The target is dihydroneopterin aldolase from Chitinophagaceae.

Target sequence: MSQLITIRLEQLRFFAYHGLYEAEKKTGNEFEMNLAVTFTREDGIITHLADTLDYAAIYELVKAEMQRPRELLETFLTELAVLLHEQFPAIIHVSMSLYKLTVPIANFAGRVGVELEKSY

Starting minibinder sequence: GPGETTRMTLRIQFRDVVFVLSMLLQDPSPVEIYTSGADPSSIDDPGVLAAFLRELEEHARAMAALAEEEAARQ

Backbone model:
Amino acid sequence: MSQLITIRLEQLRFFAYHGLYEAEKKTGNEFEMNLAVTFTREDGIITHLADTLDYAAIYELVKAEMQRPRELLETFLTELAVLLHEQFPAIIHVSMSLYKLTVPIANFAGRVGVELEKSY
Amino acid sequence: GPGETTRMTLRIQFRDVVFVLSMLLQDPSPVEIYTSGADPSSIDDPGVLAAFLRELEEHARAMAALAEEEAARQ
């Protein structure tokens, strides 16, 4: 019998240079990311690091990929999902969101985000 | 890979209006398009409306490209 374990990294904030517009590529934007990965393991009480995924390694992968600009946030999420599963083959489900945080100046007070949910 | 499913969702928030476009890439399931929060008709500033439409255009193109790539794989 197996268990489903979900690790969540929430409200991660990054300054990055994703975007279609040249201004975005040059000046960058603040982004907020949420990530949940689900994996299976054998039944039992988790007492050792080897019993779960290394969330620090997950965070380092996200951080590294965030520093490689993409024009489309959709590309970032689809590529990151591939990399996560390649590095952590036990993952059976990934849920991610990436929001470009807009400075609420003048007539624009909002944000644009993309979410990806992938099952393996 | 076989049996994998990917759902991609675009969310555009302008003030208290949220536009949502969501699709499943590998399955011919229906595309979901809706708004939440306040009614979009409450956007009464032409500049805000124009900004919203520009974001919608750009991301709808991205979603279409993803769908085209998936169709080519099938």
């Amino acid at each position: 019998m197996s268990q489903l374990i979900t690790i969540r990294l929430e409200q991660l904030r990054f300054f990055a240079y994703h975007g279609l517009y040249e201004a975005e590529k040059k000046t960058g934007n603040e982004f907020e990311m949420n990530l949940a990965v689900t994996f299976t393991r054998e039944d039992g009480i988790i007492t050792h690091l080897a019993d779960t995924l290394d969330y620090a390694a997950i965070y380092e992968l996200v951080k590294a990929e965030m520093q490689r600009p993409r024009e489309l946030l959709e590309t970032f999420l689809t590529e990151l999902a591939v990399l996560l599963h390649e590095q952590f083959p036990a993952i059976i489900h990934v849920s991610m969101s990436l929001y470009k945080l807009t400075v609420p100046i003048a007539n624009f007070a909002g944000r644009v985000g993309v979410e990806l949910e992938k099952s393996y | 890979g076989p049996g994998e499913t990917t759902r991609m969702t675009l969310r555009i928030q302008f003030r208290d209006v949220v536009f949502v476009l969501s699709m499943l890439l590998q399955d011919p399931s229906p595309v979901e398009i809706y708004t939440s929060g306040a009614d979009p008709s409450s956007i009464d500033d032409p500049g805000v409306l124009a900004a919203f439409l520009r974001e919608l255009e750009e991301h709808a193109r991205a979603m279409a490209a993803l769908a085209e790539e998936e169709a080519a794989r099938q």

All structures and changes in binding described here are computed predictions, not measurements.

With Ile12Arg and Phe14Trp, both in the binder's first strand, predicted binding weakens. Arg12 still lies against the target's Val112, and Trp14 against its Phe108, but the binder's Leu66 loses contact with target Glu74. A charged side chain may be a poor partner for valine, or the larger ring may fit less well; the paired swaps cannot separate these effects. The starting design remains the template, the design on which the next variant is built.

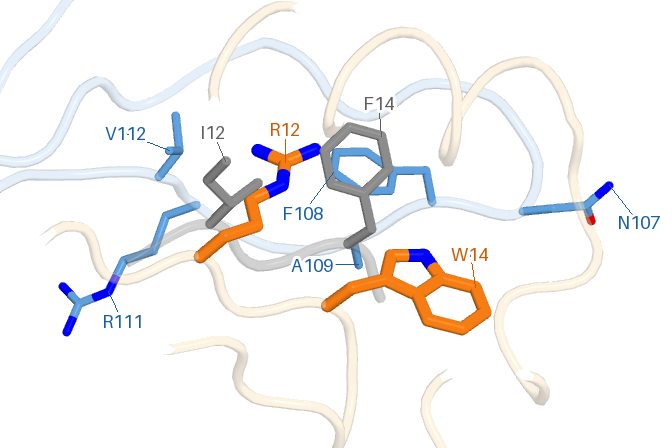
Ile12Arg and Phe14Trp beside target Val112 and Phe108, with old side chains in gray, new ones in orange and target residues in blue. These views use one predicted model apiece and draw its polar contacts as dashes; the description keeps to bonds found in a majority of the models.

Carrying Glu4His and Thr6Phe, the binder is predicted to hold the target more weakly than the template does. Glu4, in the loop before the first strand, forms a salt bridge with target Lys118 and rests against Tyr120, whereas His4 only grazes target Ser119. On the strand, Phe6 keeps threonine's contact with target Leu116 and also reaches Thr78 and Lys118, but the binder's Ala62 and Leu66 lose their respective contacts with target Leu72 and Glu74. The added aromatic surface apparently does not repay these losses, and neither swap is kept.

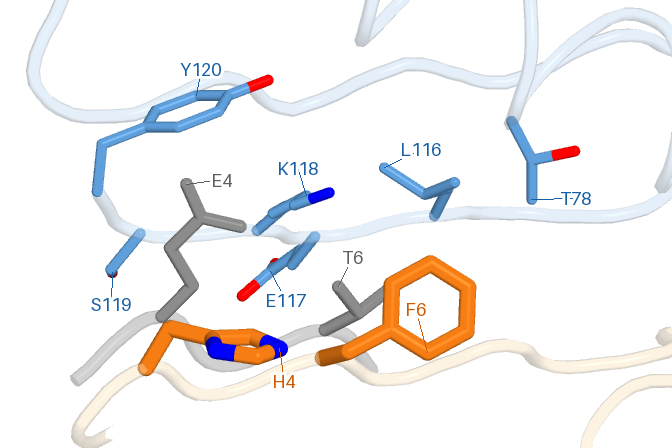
Glu4His and Thr6Phe with target Thr78 and the stretch from Leu116 to Tyr120.

When Gln13Glu and Phe14His are introduced in the first strand, the modelled complex is tighter. Glu13 retains the backbone hydrogen bond to target Arg111 and adds side-chain packing and a salt bridge with it. His14 stays against target Phe108 and makes a hydrogen bond to the backbone of Ala109, which a phenylalanine side chain cannot do. Elsewhere, binder Val48 gains contact with Phe108, while binder Arg11 loses its salt bridge to target Glu115. Either new polar interaction could account for the gain, and both swaps enter the template.

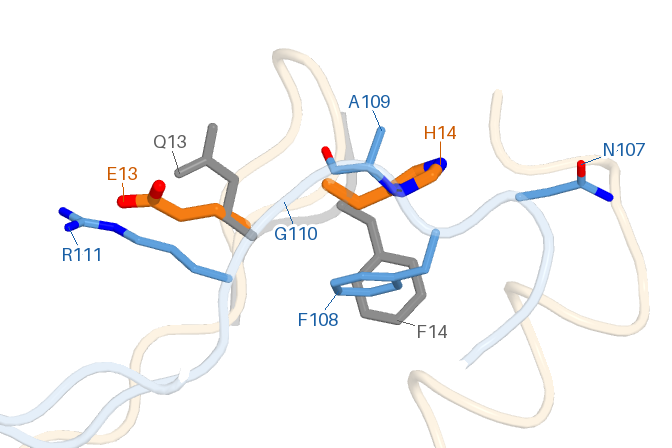
Gln13Glu and Phe14His alongside target Phe108, Ala109 and Arg111.

With Asp45Tyr, computed binding weakens. Asp45 sits in a binder loop and hydrogen-bonds to target Asn107. Tyrosine finds no lasting partner, and nearby binder Val48 loses its contact with target Phe108. The short carboxylate probably helps hold this part of the binder against the target loop, so the template keeps Asp45.

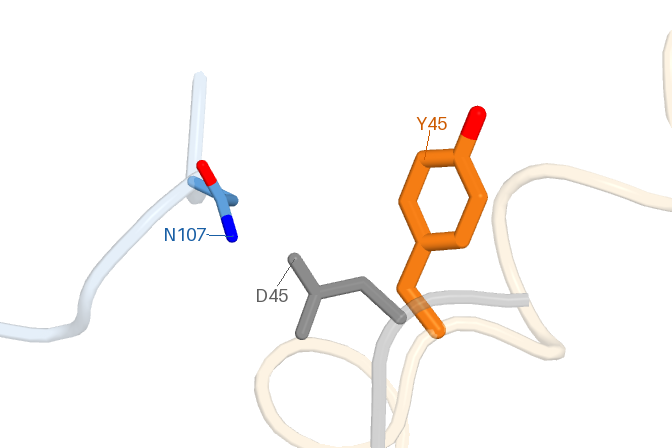
Asp45Tyr near target Asn107.

Carrying Arg11Glu and His14Gln, the binder forms a weaker predicted interaction than the template. On the first strand, Glu11 preserves the contact with target Tyr99 and the backbone bond to Gly113, and adds a hydrogen bond to Tyr99. Gln14 reproduces histidine's contacts with target Phe108 and Ala109. Binder Thr6 trades packing against target Leu116 for a hydrogen bond to Lys118, binder Arg7 gains packing with target Glu117, and binder Val48 parts from Phe108. Placing a negative charge near target Glu115 may be the cost, but the contacts give no clear cause. Both swaps are dropped.

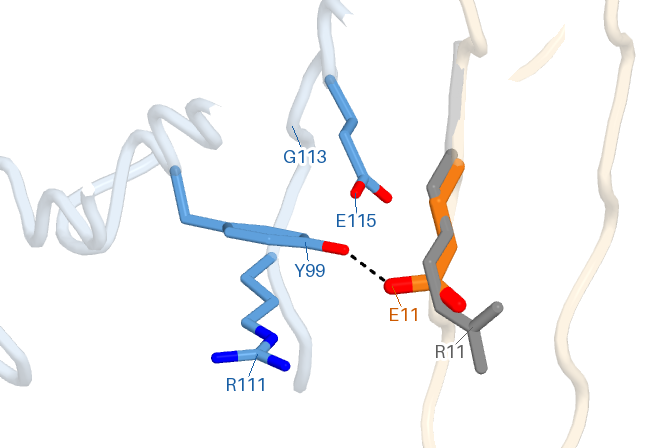
Arg11Glu among target Tyr99, Arg111, Gly113 and Glu115.

When Phe52Ile is introduced in the binder's helix, the complex is predicted to be tighter. Phe52 has no consistent contact with the target, whereas Ile52 settles against target Phe108. Binder Arg11 also regains its packing and salt bridge with target Glu115. Binder Glu55 gives up a salt bridge to target Lys100 and contact with Val112, but escapes the like charge of target Glu24. The smaller, branched side chain seems to seat the helix better beside Phe108, and Ile52 joins the template.

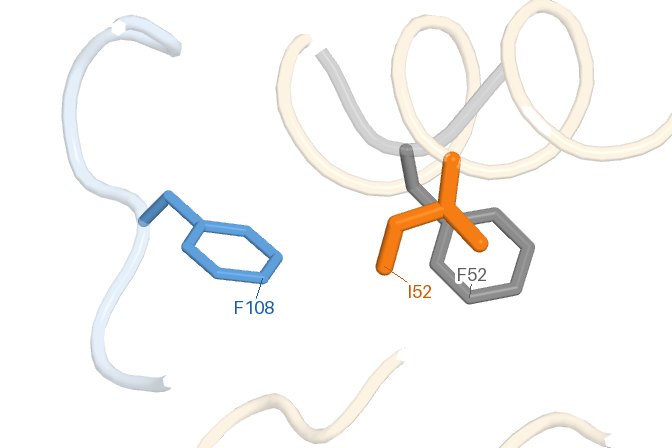
Phe52Ile next to target Phe108.

With Thr5Ser, predicted binding holds steady. Either residue at this first-strand position makes the same backbone hydrogen bond to target Ser119, which suggests that threonine's extra methyl group contributes little. The template retains Thr5.

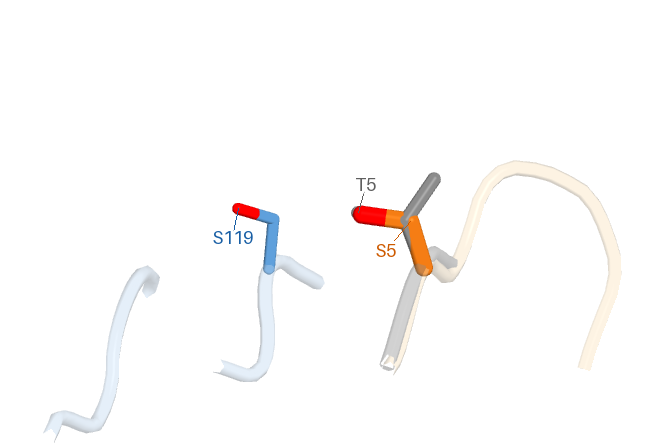
Thr5Ser opposite target Ser119.

Carrying Ile12Trp and His14Tyr, the binder is expected to engage the target far more weakly than the template does. In the template, Ile12 lies against target Phe108 and Val112, while His14 touches Phe108 and Ala109 and bonds to the latter's backbone. The variant cannot be placed reliably on the target, so its contacts are unknown. Two enlarged side chains close together on the strand may overcrowd the area around Phe108. Neither is carried forward.

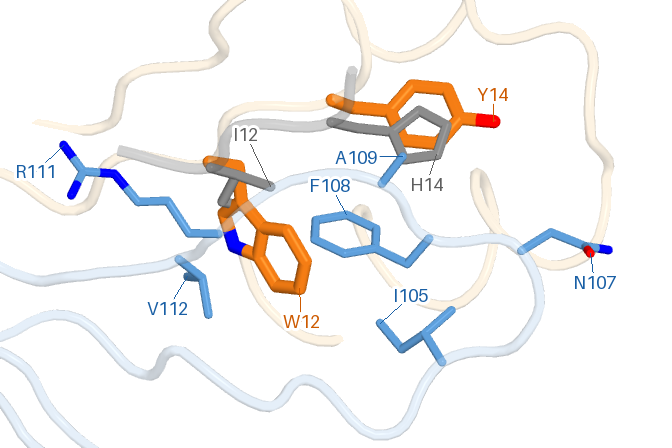
Ile12Trp and His14Tyr with target Ile105, Phe108, Ala109 and Val112.

When Met8Leu and Arg15Pro are introduced, the modelled complex is about as tight as before. Leu8, on the first strand, covers the same target residues as methionine: Glu74, Thr78 and Leu116. Pro15, in the following loop, still touches target Ala109 but loses the backbone hydrogen bond, consistent with proline's lack of an amide hydrogen. Binder His14 also loses its hold on Ala109. New contacts from binder Glu13 to target Tyr99 and from binder Met63 to target Glu74 may compensate. The template is unchanged.

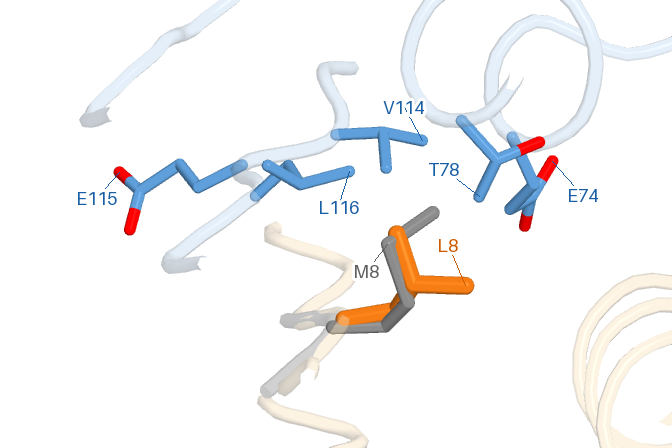
Met8Leu facing target Glu74, Thr78 and Leu116.

With Ile52Val, computed binding stays about level. Valine is one carbon smaller and only brushes target Phe108, against which isoleucine sits more fully. Close packing here may therefore be only part of the reason isoleucine outperforms phenylalanine, with removal of the bulky ring also mattering. Ile52 stays.

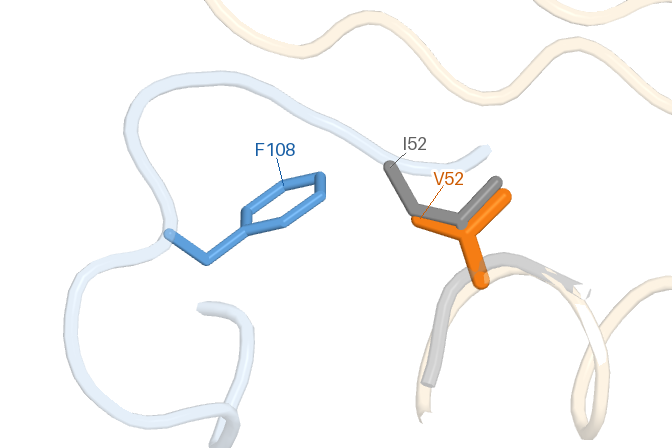
Ile52Val beside target Phe108.

Carrying Arg7Tyr, the binder roughly matches the template in predicted binding. This first-strand position pairs with target Glu117 through its backbone, and tyrosine preserves that bond. Binder Met8 loses contact with target Leu116 at no evident cost. As at position 5, the main chain appears to do the work, and the swap is not adopted.

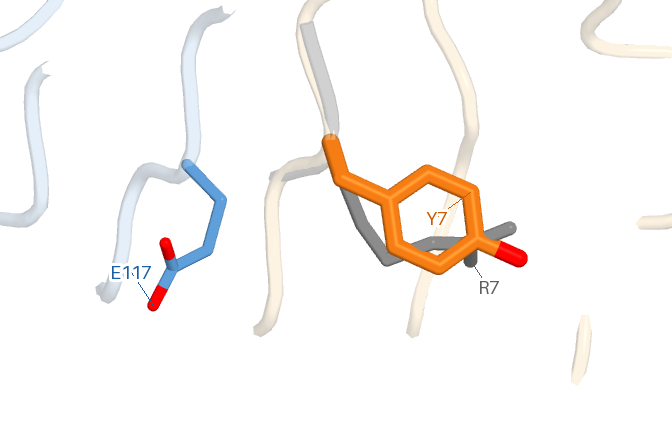
Arg7Tyr opposite target Glu117.

When Ile12Trp is introduced alone, the predicted complex is weaker. Tryptophan keeps isoleucine's contacts with target Phe108 and Val112 and extends to Val103 and Ile105, while binder Met63 gains contact with target Glu74. These added contacts do not explain the loss, though the large ring may fit only with strain. The drop is smaller than when His14Tyr accompanies it, suggesting that the tyrosine adds to the damage in that pair. The template keeps Ile12.

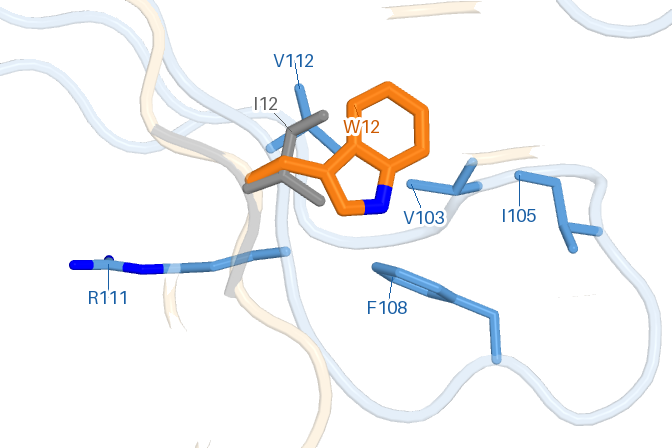
Ile12Trp among target Val103, Ile105, Phe108 and Val112.

With Glu4Tyr and Met8Ile, modelled binding weakens. Tyr4 remains against target Tyr120 but cannot form the salt bridge to Lys118. Ile8 touches target Glu74 and Thr78 but no longer reaches Leu116, and binder Met63 picks up a contact with Glu74. The Arg7Tyr variant loses the same Leu116 contact without penalty, so the missing salt bridge is the likelier cause, although neither swap is tested alone. Both are set aside.

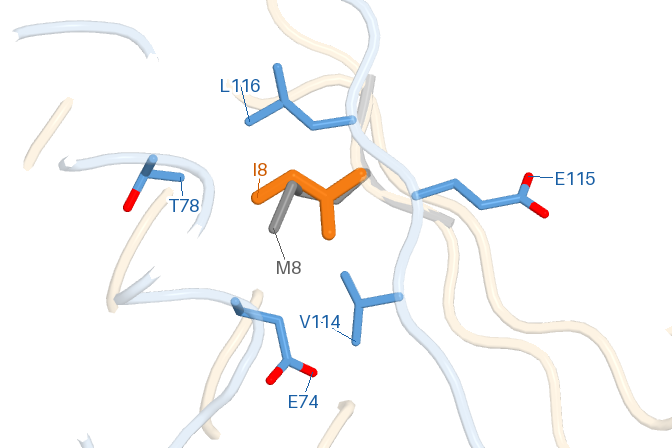
Met8Ile with target Glu74, Thr78 and Leu116.

Carrying Ala51Gly, the binder has about the same predicted affinity as the template. Alanine's methyl group projects from the helix onto target Ile105, and glycine leaves only a trace of that contact. This small hydrophobic patch seems dispensable, but removing it brings no gain, and Ala51 remains.

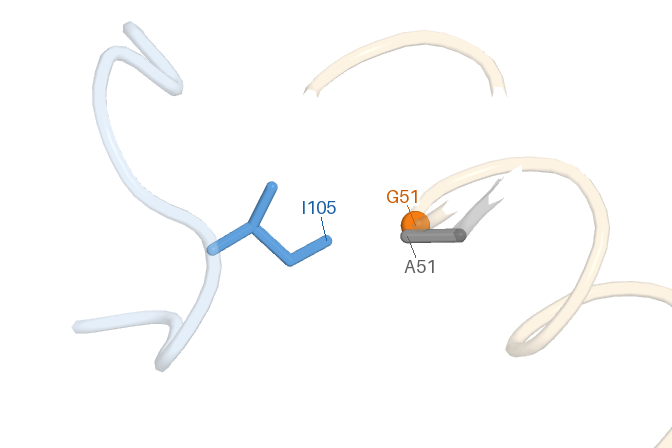
Ala51Gly near target Ile105.

When Glu55Leu is introduced, the computed strength of the complex is essentially no different. In the template, this helix residue makes only glancing contact with target Tyr21, and leucine just skims target Ile105 and Val112 instead. Neither side chain appears engaged enough to matter much, so Glu55 is retained.

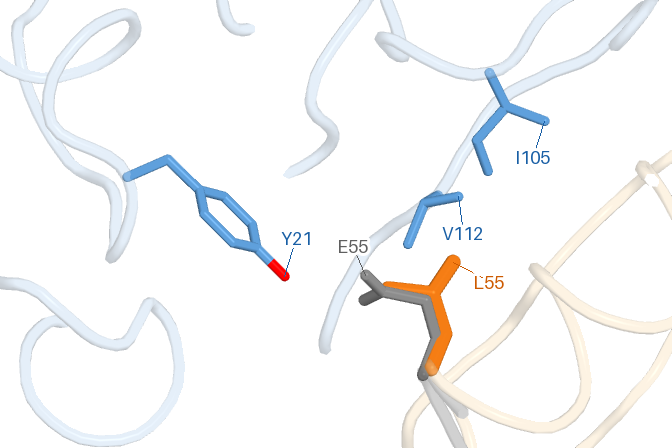
Glu55Leu with target Tyr21, Ile105 and Val112.

With Glu58Ile, predicted binding improves. Glu58, about a turn farther along the helix, has no persistent target partner in the template. Isoleucine meets Leu20 in a target loop, with no other change in contacts. A nonpolar side chain plausibly suits that leucine better than a carboxylate, which prefers to stay in water. Ile58 becomes part of the template.

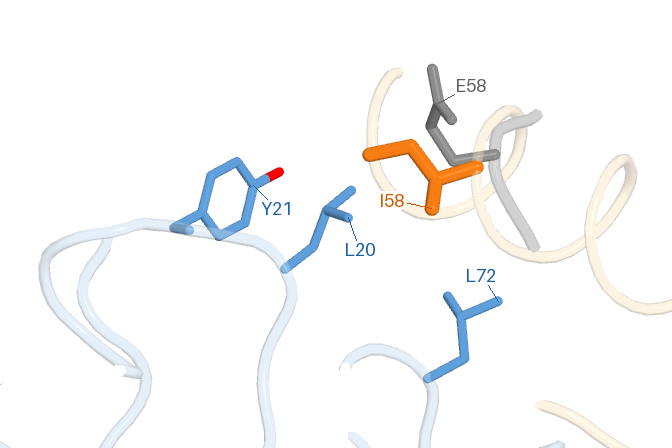
Glu58Ile beside target Leu20, Tyr21 and Leu72.

Carrying Ser36Glu, the binder forms an interaction predicted to be on a par with the template's. Position 36 lies on the binder's third strand, where neither serine nor glutamate engages the target, so the added charge probably has little to act on. Ser36 stays.

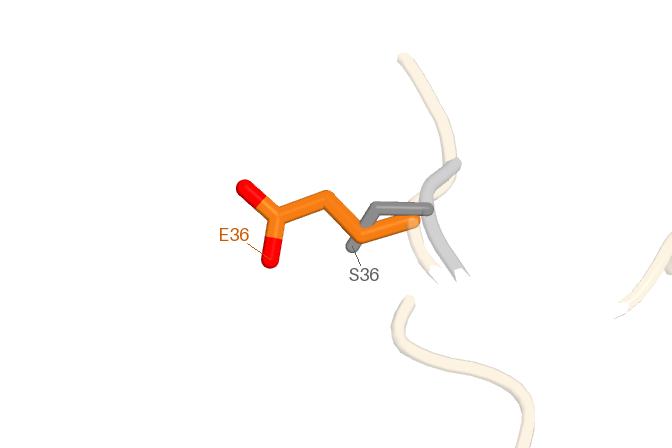
Ser36Glu, with no target residue close enough to be drawn.

When Arg7Tyr and Ile12Gln are introduced, the complex is predicted to be far weaker. No dependable binding arrangement emerges, so it is unclear what becomes of Arg7's backbone bond to target Glu117 or Ile12's contacts with target Phe108 and Val112. Arg7Tyr alone is neutral on the preceding template, which points to Gln12. Its polar amide would be poorly satisfied against those two hydrophobic residues. Neither swap is kept.

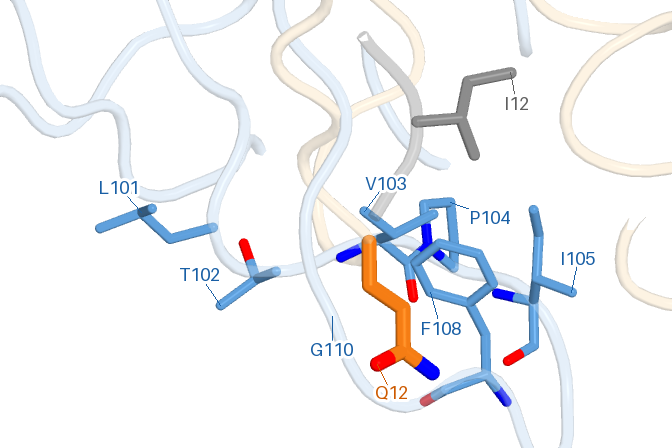
Ile12Gln, with the variant laid onto the template's pose, near target Val103, Ile105 and Phe108.

The best design overall carries Gln13Glu, Phe14His, Phe52Ile and Glu58Ile. It ranks far above the starting design in predicted binding, and its interface is modelled with confidence.

Final sequence: GPGETTRMTLRIEHRDVVFVLSMLLQDPSPVEIYTSGADPSSIDDPGVLAAILRELEIHARAMAALAEEEAARQ

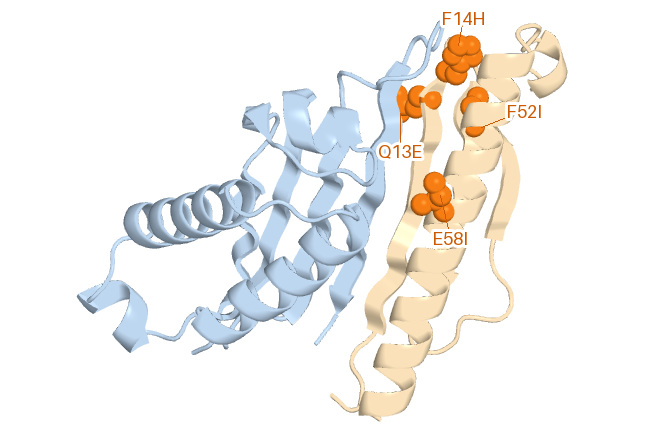
The whole final complex, with the target in pale blue, the binder in pale orange and the side chains that differ from the start as orange spheres.

The predictions favor a binder that lays a strand alongside the target's own, with backbone hydrogen bonds from binder positions 5, 7, 9, 11, 13 and 15 to target Ser119, Glu117, Glu115, Gly113, Arg111 and Ala109. Along this pairing, the preferred charges complement the target's: binder Glu4 meets Lys118, Arg11 meets Glu115, and Glu13 meets Arg111. Position 12 does best with a compact hydrophobic residue, isoleucine, against target Phe108 and Val112. Histidine at 14 offers both a ring for Phe108 and a hydrogen bond to Ala109, while methionine or leucine at 8 reaches target Leu116. The preferences at 4, 8, 11, 13 and 14 rest on paired swaps and are less certain.

On the helix, the models favor branched aliphatic side chains at 52, beside target Phe108, and at 58, against target Leu20, supported by a loop aspartate at 45 that bonds to target Asn107. Binder His59, Ala62 and Leu66 cover target Glu74 and Leu72 but are untested, and binder positions 5, 7, 36, 51 and 55 tolerate the single swaps tried. The predictions argue against bulky, polar or charged residues at 12, against tyrosine at 45 and, more tentatively, against large aromatics at 14, reversing the charge at 11 or giving up the acid at 4.